Researcher: The target is the bacteriophage Gp15 protein.

Target sequence: MNPLIEDLPVTVWLDGVEYPMNTDFRTSIEFETCMMDPKLTYEARQEKALVLYFGGIPRDVEAALEAILAFYRCDPDFSIEQAQEEPTKPERPIYSYERDFKYIYASFLEQYGIDLYATEYLHWWKFKAMFESLNDTTQMKKIMGYRCAKPEKGMSQEQKNEIKRLHRIWDLPLNEVDQAEEDEFTKILMGDGNIDAFLAQSRE

Starting minibinder sequence: MLELTQDEKGKLILTQGDDDSDDNLSADERVLLAAIKYYVKIYNARFEEAGEETEELAELRKIVAAQVLAFIIMKYVRLSR

Folding the sequences together gives this model.
Amino acid sequence: MNPLIEDLPVTVWLDGVEYPMNTDFRTSIEFETCMMDPKLTYEARQEKALVLYFGGIPRDVEAALEAILAFYRCDPDFSIEQAQEEPTKPERPIYSYERDFKYIYASFLEQYGIDLYATEYLHWWKFKAMFESLNDTTQMKKIMGYRCAKPEKGMSQEQKNEIKRLHRIWDLPLNEVDQAEEDEFTKILMGDGNIDAFLAQSRE
Amino acid sequence: MLELTQDEKGKLILTQGDDDSDDNLSADERVLLAAIKYYVKIYNARFEEAGEETEELAELRKIVAAQVLAFIIMKYVRLSR
């Protein structure tokens, strides 16, 4: 499939039946939020994901979930096996649609003339391509650069100190689940947490 | 890499790679993985007792497969940011 010369996907085929999908970028942002929500059971996350993209629960749930993942990744040839080949160590995220909303909004308006709040529809793949193509003059790109910056050999001490300062200002917390573990560890250090429960949970 | 397969007798086999060790998983992912392992154990025990895959066991296998997909999706979304 060559996405440049073919229409972007707005349906998927599940067991020979064509299902429309909700392909607006807001749907995929809600999906991402849902999958990371520690207050939801995995069953509730699955159900919400299916309702978000299909307006209901397709007959073949497994095929539907695979289609959602392929769509979310913006790769028509994506497979479950490829999804599991990603890097293994958690790192701090470099962007958050929730915490960076004003910088993302301003950057899209500045670079593309698109008011994301006024836009009736923007296909998820277009949104992702535009987000990833934000240039160095946009505030969102600058912030992501501050979060990715690392001290390197050959930098002055002043340059290294500035990198550290920008991290203190702009860094996002660890993912919500990892943040909960970090918060529980902080409570233990302050004498509020349950260290035995925490250690037992980590072992299982 | 987390994979759910069946052996030649029809029992479920859950294969867990090094990239799915506790150090690489969130708390939510560890809980779901524990649930998956529990249901695989239950499936295999009931499969051995029945001698074949009953209709009830086939439904359980679909549930476990969906849990494995949920695990893969949750981990992928977390690591994509």

Modeller: All structures and binding effects here are predicted by computation rather than measured in a laboratory.

Researcher: What does changing the binder's Asn24 to Val do?

Modeller: Predicted affinity is about the same. This loop residue rests against the target's Thr88, and valine also reaches the neighbouring Pro87, to no apparent benefit. The starting design remains the baseline, the best design so far, on which each mutant is built.

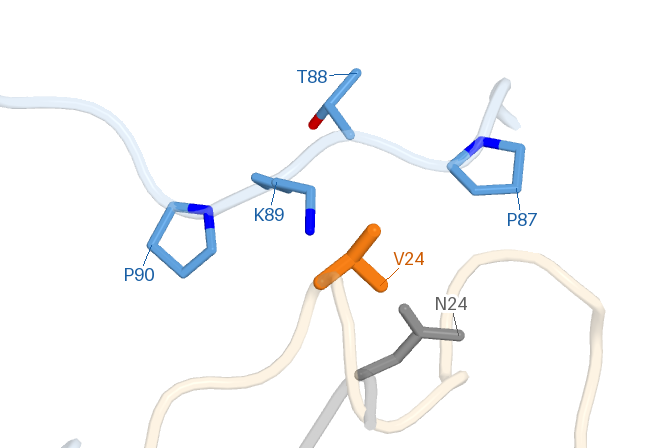
Binder Asn24 to Val, with the old side chain in gray, the new one in orange, and target Pro87, Thr88, Lys89 and Pro90 in blue. These views use one predicted model apiece and draw its polar contacts as dashes; only those that persist from model to model count as bonds in the text.

Researcher: And Tyr38 to Lys, in the binder's first helix?

Modeller: That is a predicted gain, and it becomes the baseline. Neither side chain has a stable contact with the target, and binder Asn24 loses its contact with target Thr88, so the interface does not explain the improvement.

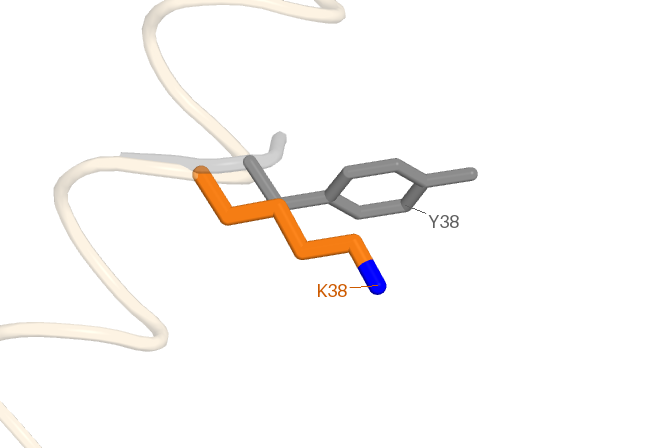
Binder Tyr38 to Lys, with no target residue near enough to draw.

Researcher: What about Asp23 to Ile, Arg30 to Asp and Ile73 to Tyr together?

Modeller: They are expected to reduce affinity greatly, and are dropped. The mutant cannot be placed reliably on the target. In the baseline, binder Asp23 only grazes the target and Arg30 has no lasting contact, whereas Ile73, in the second helix, nestles among target Phe31, Met35, Leu65 and Leu69. Tyrosine may be too large and polar for that hydrophobic patch, though the other substitutions could contribute.

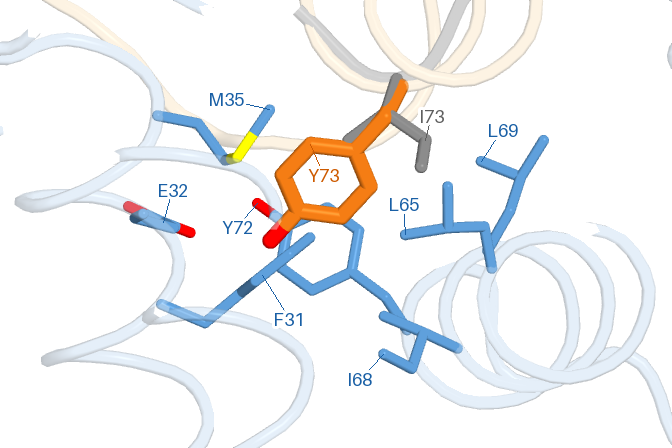
Binder Ile73 to Tyr, overlaid on the baseline pose, among target Phe31, Met35, Leu65 and Leu69.

Researcher: How does Tyr76 to Leu fare?

Modeller: It gives a predicted loss, so tyrosine stays. From the second helix, the ring lies against target Leu69, Tyr72, Arg73 and Gln82. Leucine keeps only Tyr72 and Arg73, and the binder shifts. New contacts from its loops apparently do not replace the coverage of a broad aromatic ring.

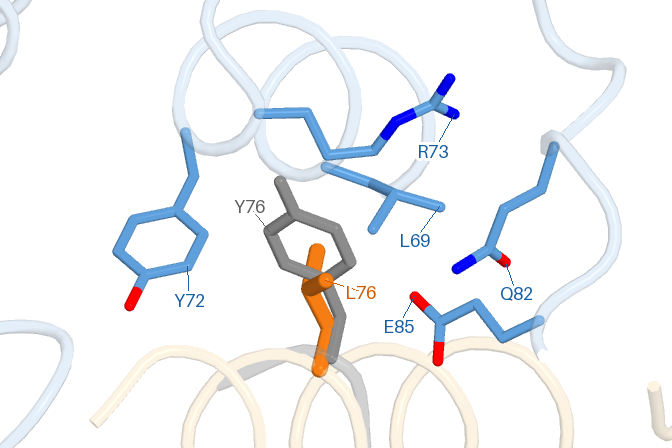
Binder Tyr76 to Leu beside target Leu69, Tyr72, Arg73 and Gln82.

Researcher: Suppose the binder takes Met1 to Gly, Tyr39 to Lys and Leu69 to Lys.

Modeller: This mutant is expected to enhance affinity, and all three substitutions enter the baseline. Binder Leu69, in the second helix, lies against target Glu62, Leu65 and Glu66. Lysine preserves that packing and adds salt bridges to both glutamates, as suits a long hydrocarbon stem with a positive tip. Binder positions 1 and 39 at most brush the target, so Lys69 is the likeliest contributor, although this mutant does not isolate it.

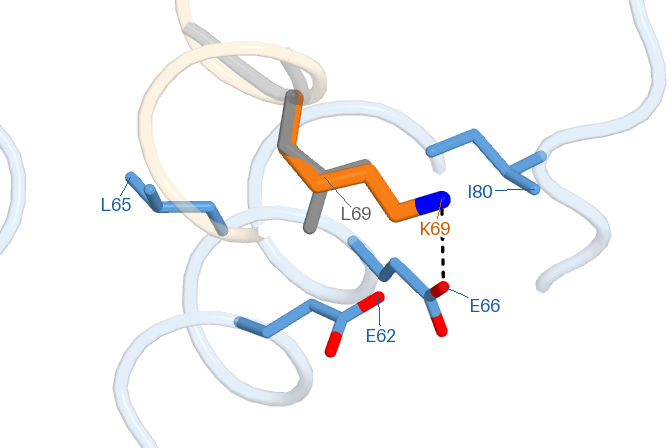
Binder Leu69 to Lys, with the old binder overlaid on the new pose, near target Glu62, Leu65 and Glu66.

Researcher: What happens with Val77 to Trp?

Modeller: A large predicted loss follows, and valine is kept. This second-helix valine fits against target Phe31, Glu32, Met36 and Tyr72. Tryptophan leaves Glu32 and Met36 and reaches target Met35, Leu65, Ile68 and Leu69. The binder moves, and its Ala65 and Lys69 lose packing against target Glu62 and Leu65, respectively. The bulky ring probably fits only by displacing the helix.

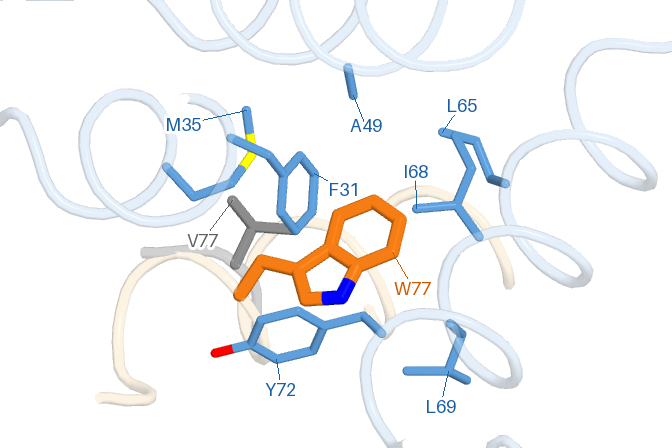
Binder Val77 to Trp, with the old binder overlaid on the new pose, among target Phe31, Met35, Leu65, Ile68, Leu69 and Tyr72.

Researcher: And Asp23 to Asn, Ala34 to Gln and Lys69 to Gln?

Modeller: The combination is expected to reduce affinity, so the baseline stands. Binder Gln69 still touches target Leu65 and Glu66, but a neutral amide cannot form the salt bridges. Binder position 23 remains marginal and position 34 has no stable contact, which points to the missing charge without proving it responsible.

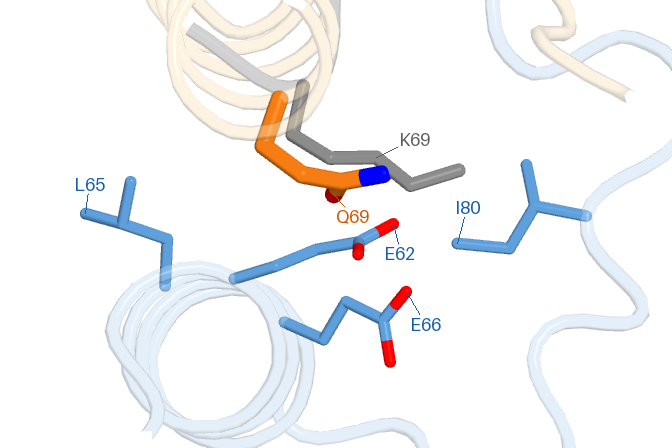
Binder Lys69 to Gln facing target Glu62, Leu65 and Glu66.

Researcher: What does Val31 to Lys do in the first helix?

Modeller: It leaves predicted affinity essentially unchanged and is not adopted. Either side chain leans on target Tyr42. As the pose shifts, binder Asp28 gains a hydrogen bond to that tyrosine, while binder Lys69 loses its bridge to target Glu62 and binder Val77 leaves target Phe31. These changes may offset one another.

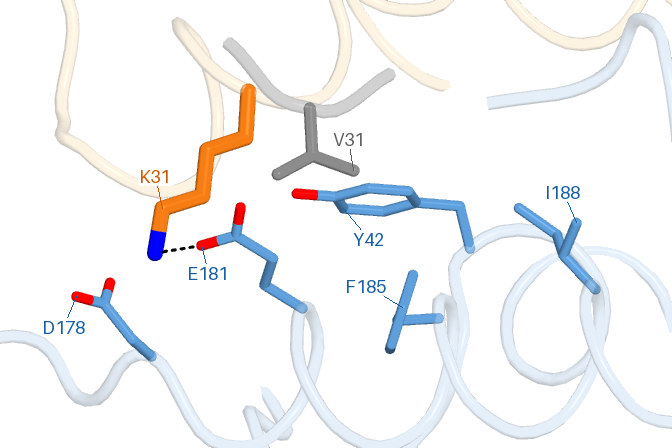
Binder Val31 to Lys near target Tyr42, Asp178, Glu181 and Phe185.

Researcher: How about Lys69 to Asp alone?

Modeller: That is expected to reduce affinity sharply, and lysine stays. Aspartate still touches target Leu65, but puts a negative charge close to target Glu62 and Glu66. Attraction presumably turns into repulsion, which new contacts with target Tyr42 and Gln46 do not make up for. As a single substitution, this is firmer evidence that binder position 69 matters.

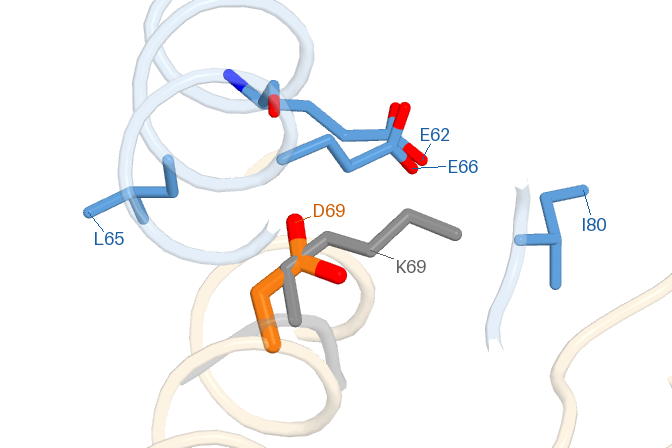
Binder Lys69 to Asp facing target Glu62, Leu65 and Glu66.

Researcher: And Val31 to Leu?

Modeller: No appreciable change is predicted, so valine remains. Leucine only skims target Tyr42, and binder Arg81 loses its packing against target Tyr95. With valine, lysine and leucine faring alike, binder position 31 seems tolerant.

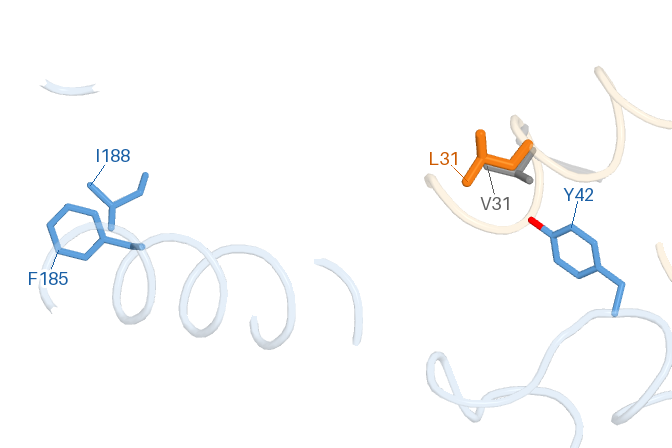
Binder Val31 to Leu near target Tyr42, Phe185 and Ile188.

Researcher: What comes of Asp23 to Pro?

Modeller: Predicted affinity holds level, and the baseline is kept. Aspartate brushes target Lys89 and Pro90, while proline brushes target Thr88 and Pro90. Such a light touch between loops probably contributes little, even when a charge is removed and the backbone constrained.

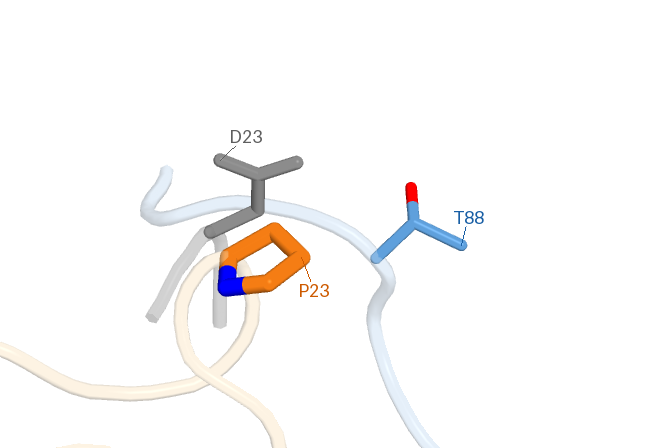
Binder Asp23 to Pro beside target Thr88.

Researcher: Take Glu56 to Asp, Ile73 to Leu and Met74 to Asn, all in the second helix.

Modeller: Together they bring a predicted loss and are set aside. Binder Leu73 stays in the hydrophobic patch but trades target Leu65 for Ile68. Binder Asn74 keeps methionine's contact with target Met35 and adds hydrogen bonds to target Tyr42 and Arg45, while position 56 has no stable contact. However, binder Ser80 and Arg81 lose their hydrogen bonds to target Tyr72 and Ile94. Altered packing may unsettle the end of the helix, but no single substitution can be blamed.

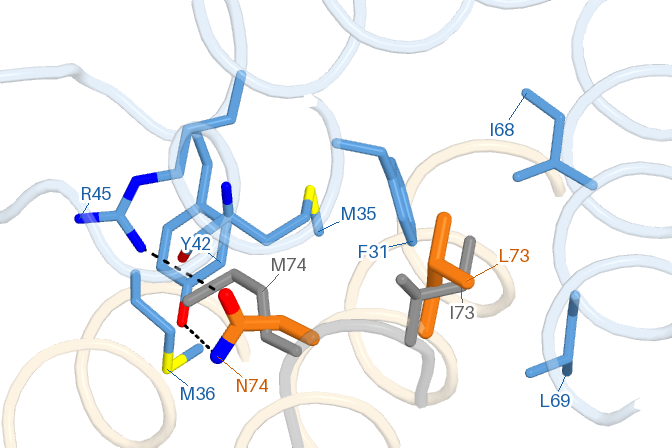
Binder Ile73 to Leu and Met74 to Asn among target Phe31, Met35, Tyr42, Arg45, Ile68 and Leu69.

Researcher: What about Glu56 to Ser by itself?

Modeller: The prediction is neutral, so glutamate stays. Neither residue engages the target consistently. Some packing disappears elsewhere, including that of binder Val77 against target Phe31, without evident cost.

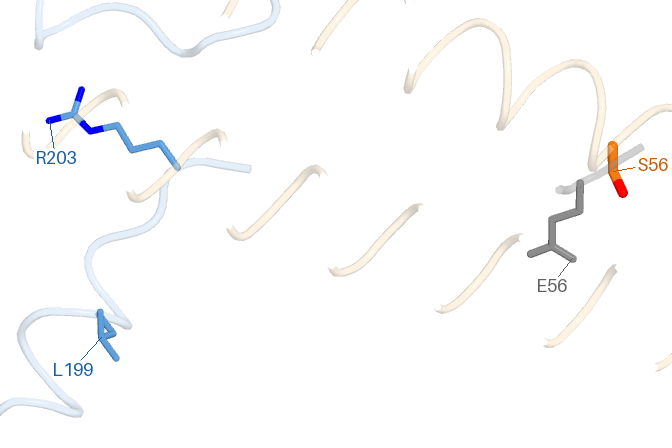
Binder Glu56 to Ser with target Leu199 and Arg203.

Researcher: And Leu60 to Tyr?

Modeller: Expected affinity hardly moves, and the baseline is unchanged. This second-helix position makes no lasting target contact with either side chain. The binder shifts and its Gln67 gains a hydrogen bond to target Glu43, showing that an extra bond need not improve a design.

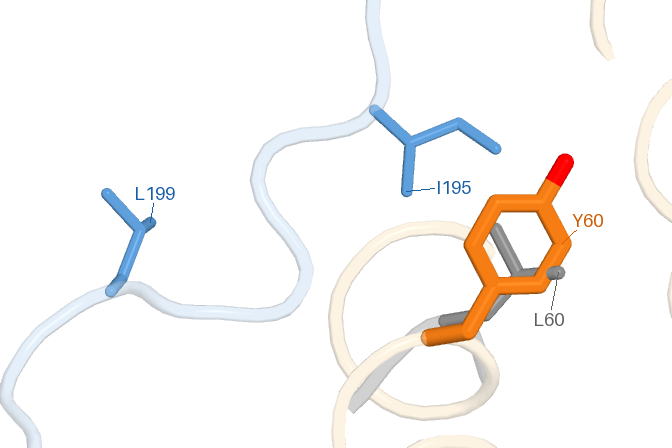
Binder Leu60 to Tyr with target Ile195 and Leu199.

Researcher: How does Ala70 to Leu fare?

Modeller: It is a predicted gain and joins the baseline. From the second helix, alanine scarcely reaches target Met35, Gln46 and Leu65. Leucine settles against target Met35, Tyr42 and Gln46, probably filling space that a methyl group leaves open. Binder Asp28 also gains a hydrogen bond to target Tyr42. The improvement comes even though binder Lys69 gives up its bridge to target Glu62.

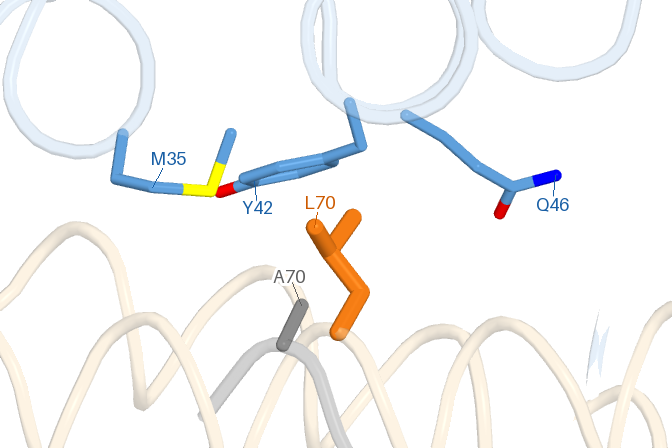
Binder Ala70 to Leu beside target Met35, Tyr42 and Gln46.

Researcher: What about Asp28 to Trp, Ile73 to Phe and Tyr76 to Leu?

Modeller: The predicted loss is large, and none is retained. Binder Asp28, in the first helix, hydrogen-bonds to target Tyr42 and forms a salt bridge with target Arg45. Tryptophan exchanges these for a hydrogen bond to the backbone of target Pro38 and broad packing that includes target Thr41 and Arg45. Binder Phe73 trades target Leu65 for Ile68, binder Leu76 loses target Tyr72 and Arg73, and the pose shifts. Leu76 is already unfavourable alone in an earlier baseline, so the share due to the two bulky rings is uncertain.

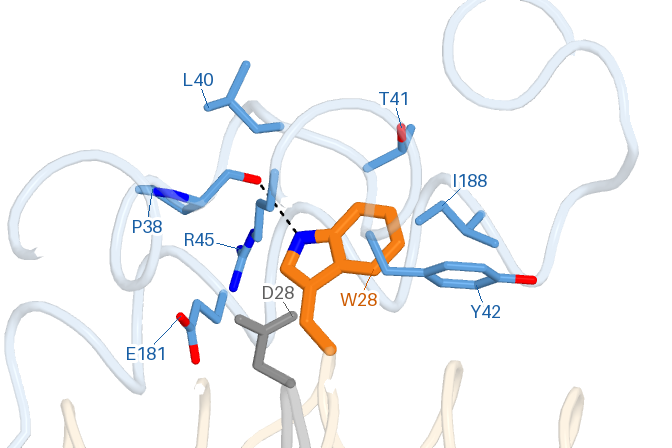
Binder Asp28 to Trp near target Pro38, Thr41, Tyr42 and Arg45.

Researcher: And Val31 to Arg, Ala66 to Lys and Arg81 to His?

Modeller: These are expected to reduce affinity, so the baseline holds. At the binder's terminus, His81 keeps the backbone hydrogen bond to target Ile94 and adds packing and hydrogen bonds involving target Glu32 and Tyr95. Binder Lys66 lies against target Gln46 and Val61, which alanine only grazes. Meanwhile the pose shifts, binder Arg31 makes only faint contact with target Tyr42, and binder Arg78 leaves target Met36. The contacts do not clearly explain the loss or single out a substitution.

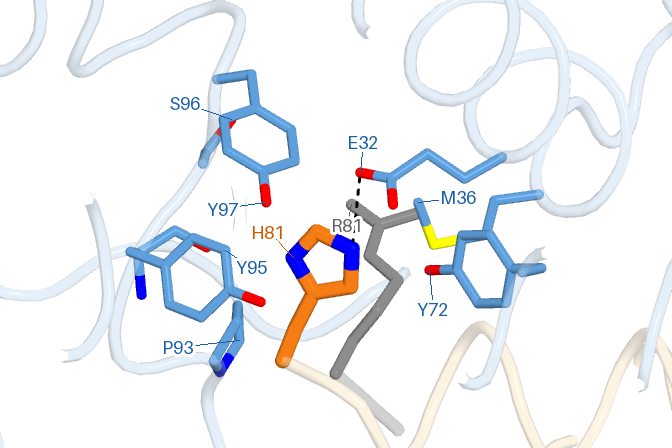
Binder Arg81 to His among target Glu32, Met36, Tyr95 and Tyr97.

Researcher: Which design is best overall?

Modeller: The one carrying Met1 to Gly, Tyr38 to Lys, Tyr39 to Lys, Leu69 to Lys and Ala70 to Leu. It shows a large predicted gain over the start, and its interface is modelled with confidence.

Its sequence: GLELTQDEKGKLILTQGDDDSDDNLSADERVLLAAIKKKVKIYNARFEEAGEETEELAELRKIVAAQVKLFIIMKYVRLSR

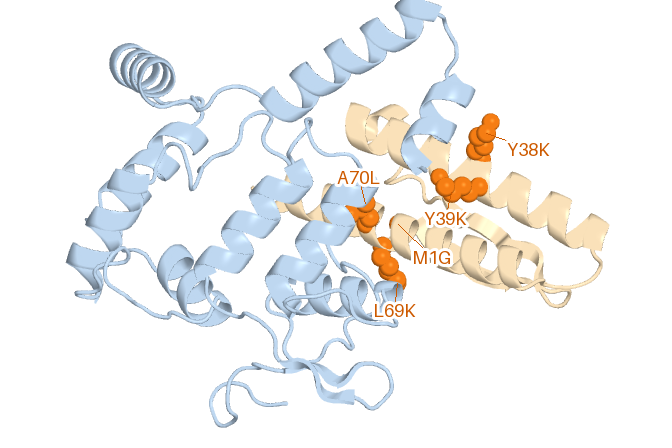
The whole final complex, with the target in pale blue, the binder in pale orange and the side chains that differ from the start as orange spheres.

Researcher: What does this target want from a binder?

Modeller: The predictions favour a second helix that presents well-sized hydrophobic side chains. Binder Leu70 meets target Met35 and Tyr42, binder Ile73 sits among target Phe31, Met35, Leu65 and Leu69, and the compact binder Val77 lies by target Met36 and Tyr72. Binder Tyr76 spreads its ring across target Leu69, Tyr72 and Arg73.

Around that core, they favour complementary charges, with binder Lys69 beside target Glu62 and Glu66, bridging to the latter. The best design also pairs binder Asp28 with target Tyr42 and Arg45, and hydrogen-bonds binder Ser80 and Arg81 to target Tyr72, Tyr95 and Ile94, though no mutant isolates those roles. Binder positions 23, 24, 31, 56 and 60 tolerate the single substitutions examined.

The predictions argue against a negative charge at binder position 69, tryptophan at 77 and leucine at 76. Less certainly, since they appear only in combinations, aromatic rings at 28 and 73 are also best avoided.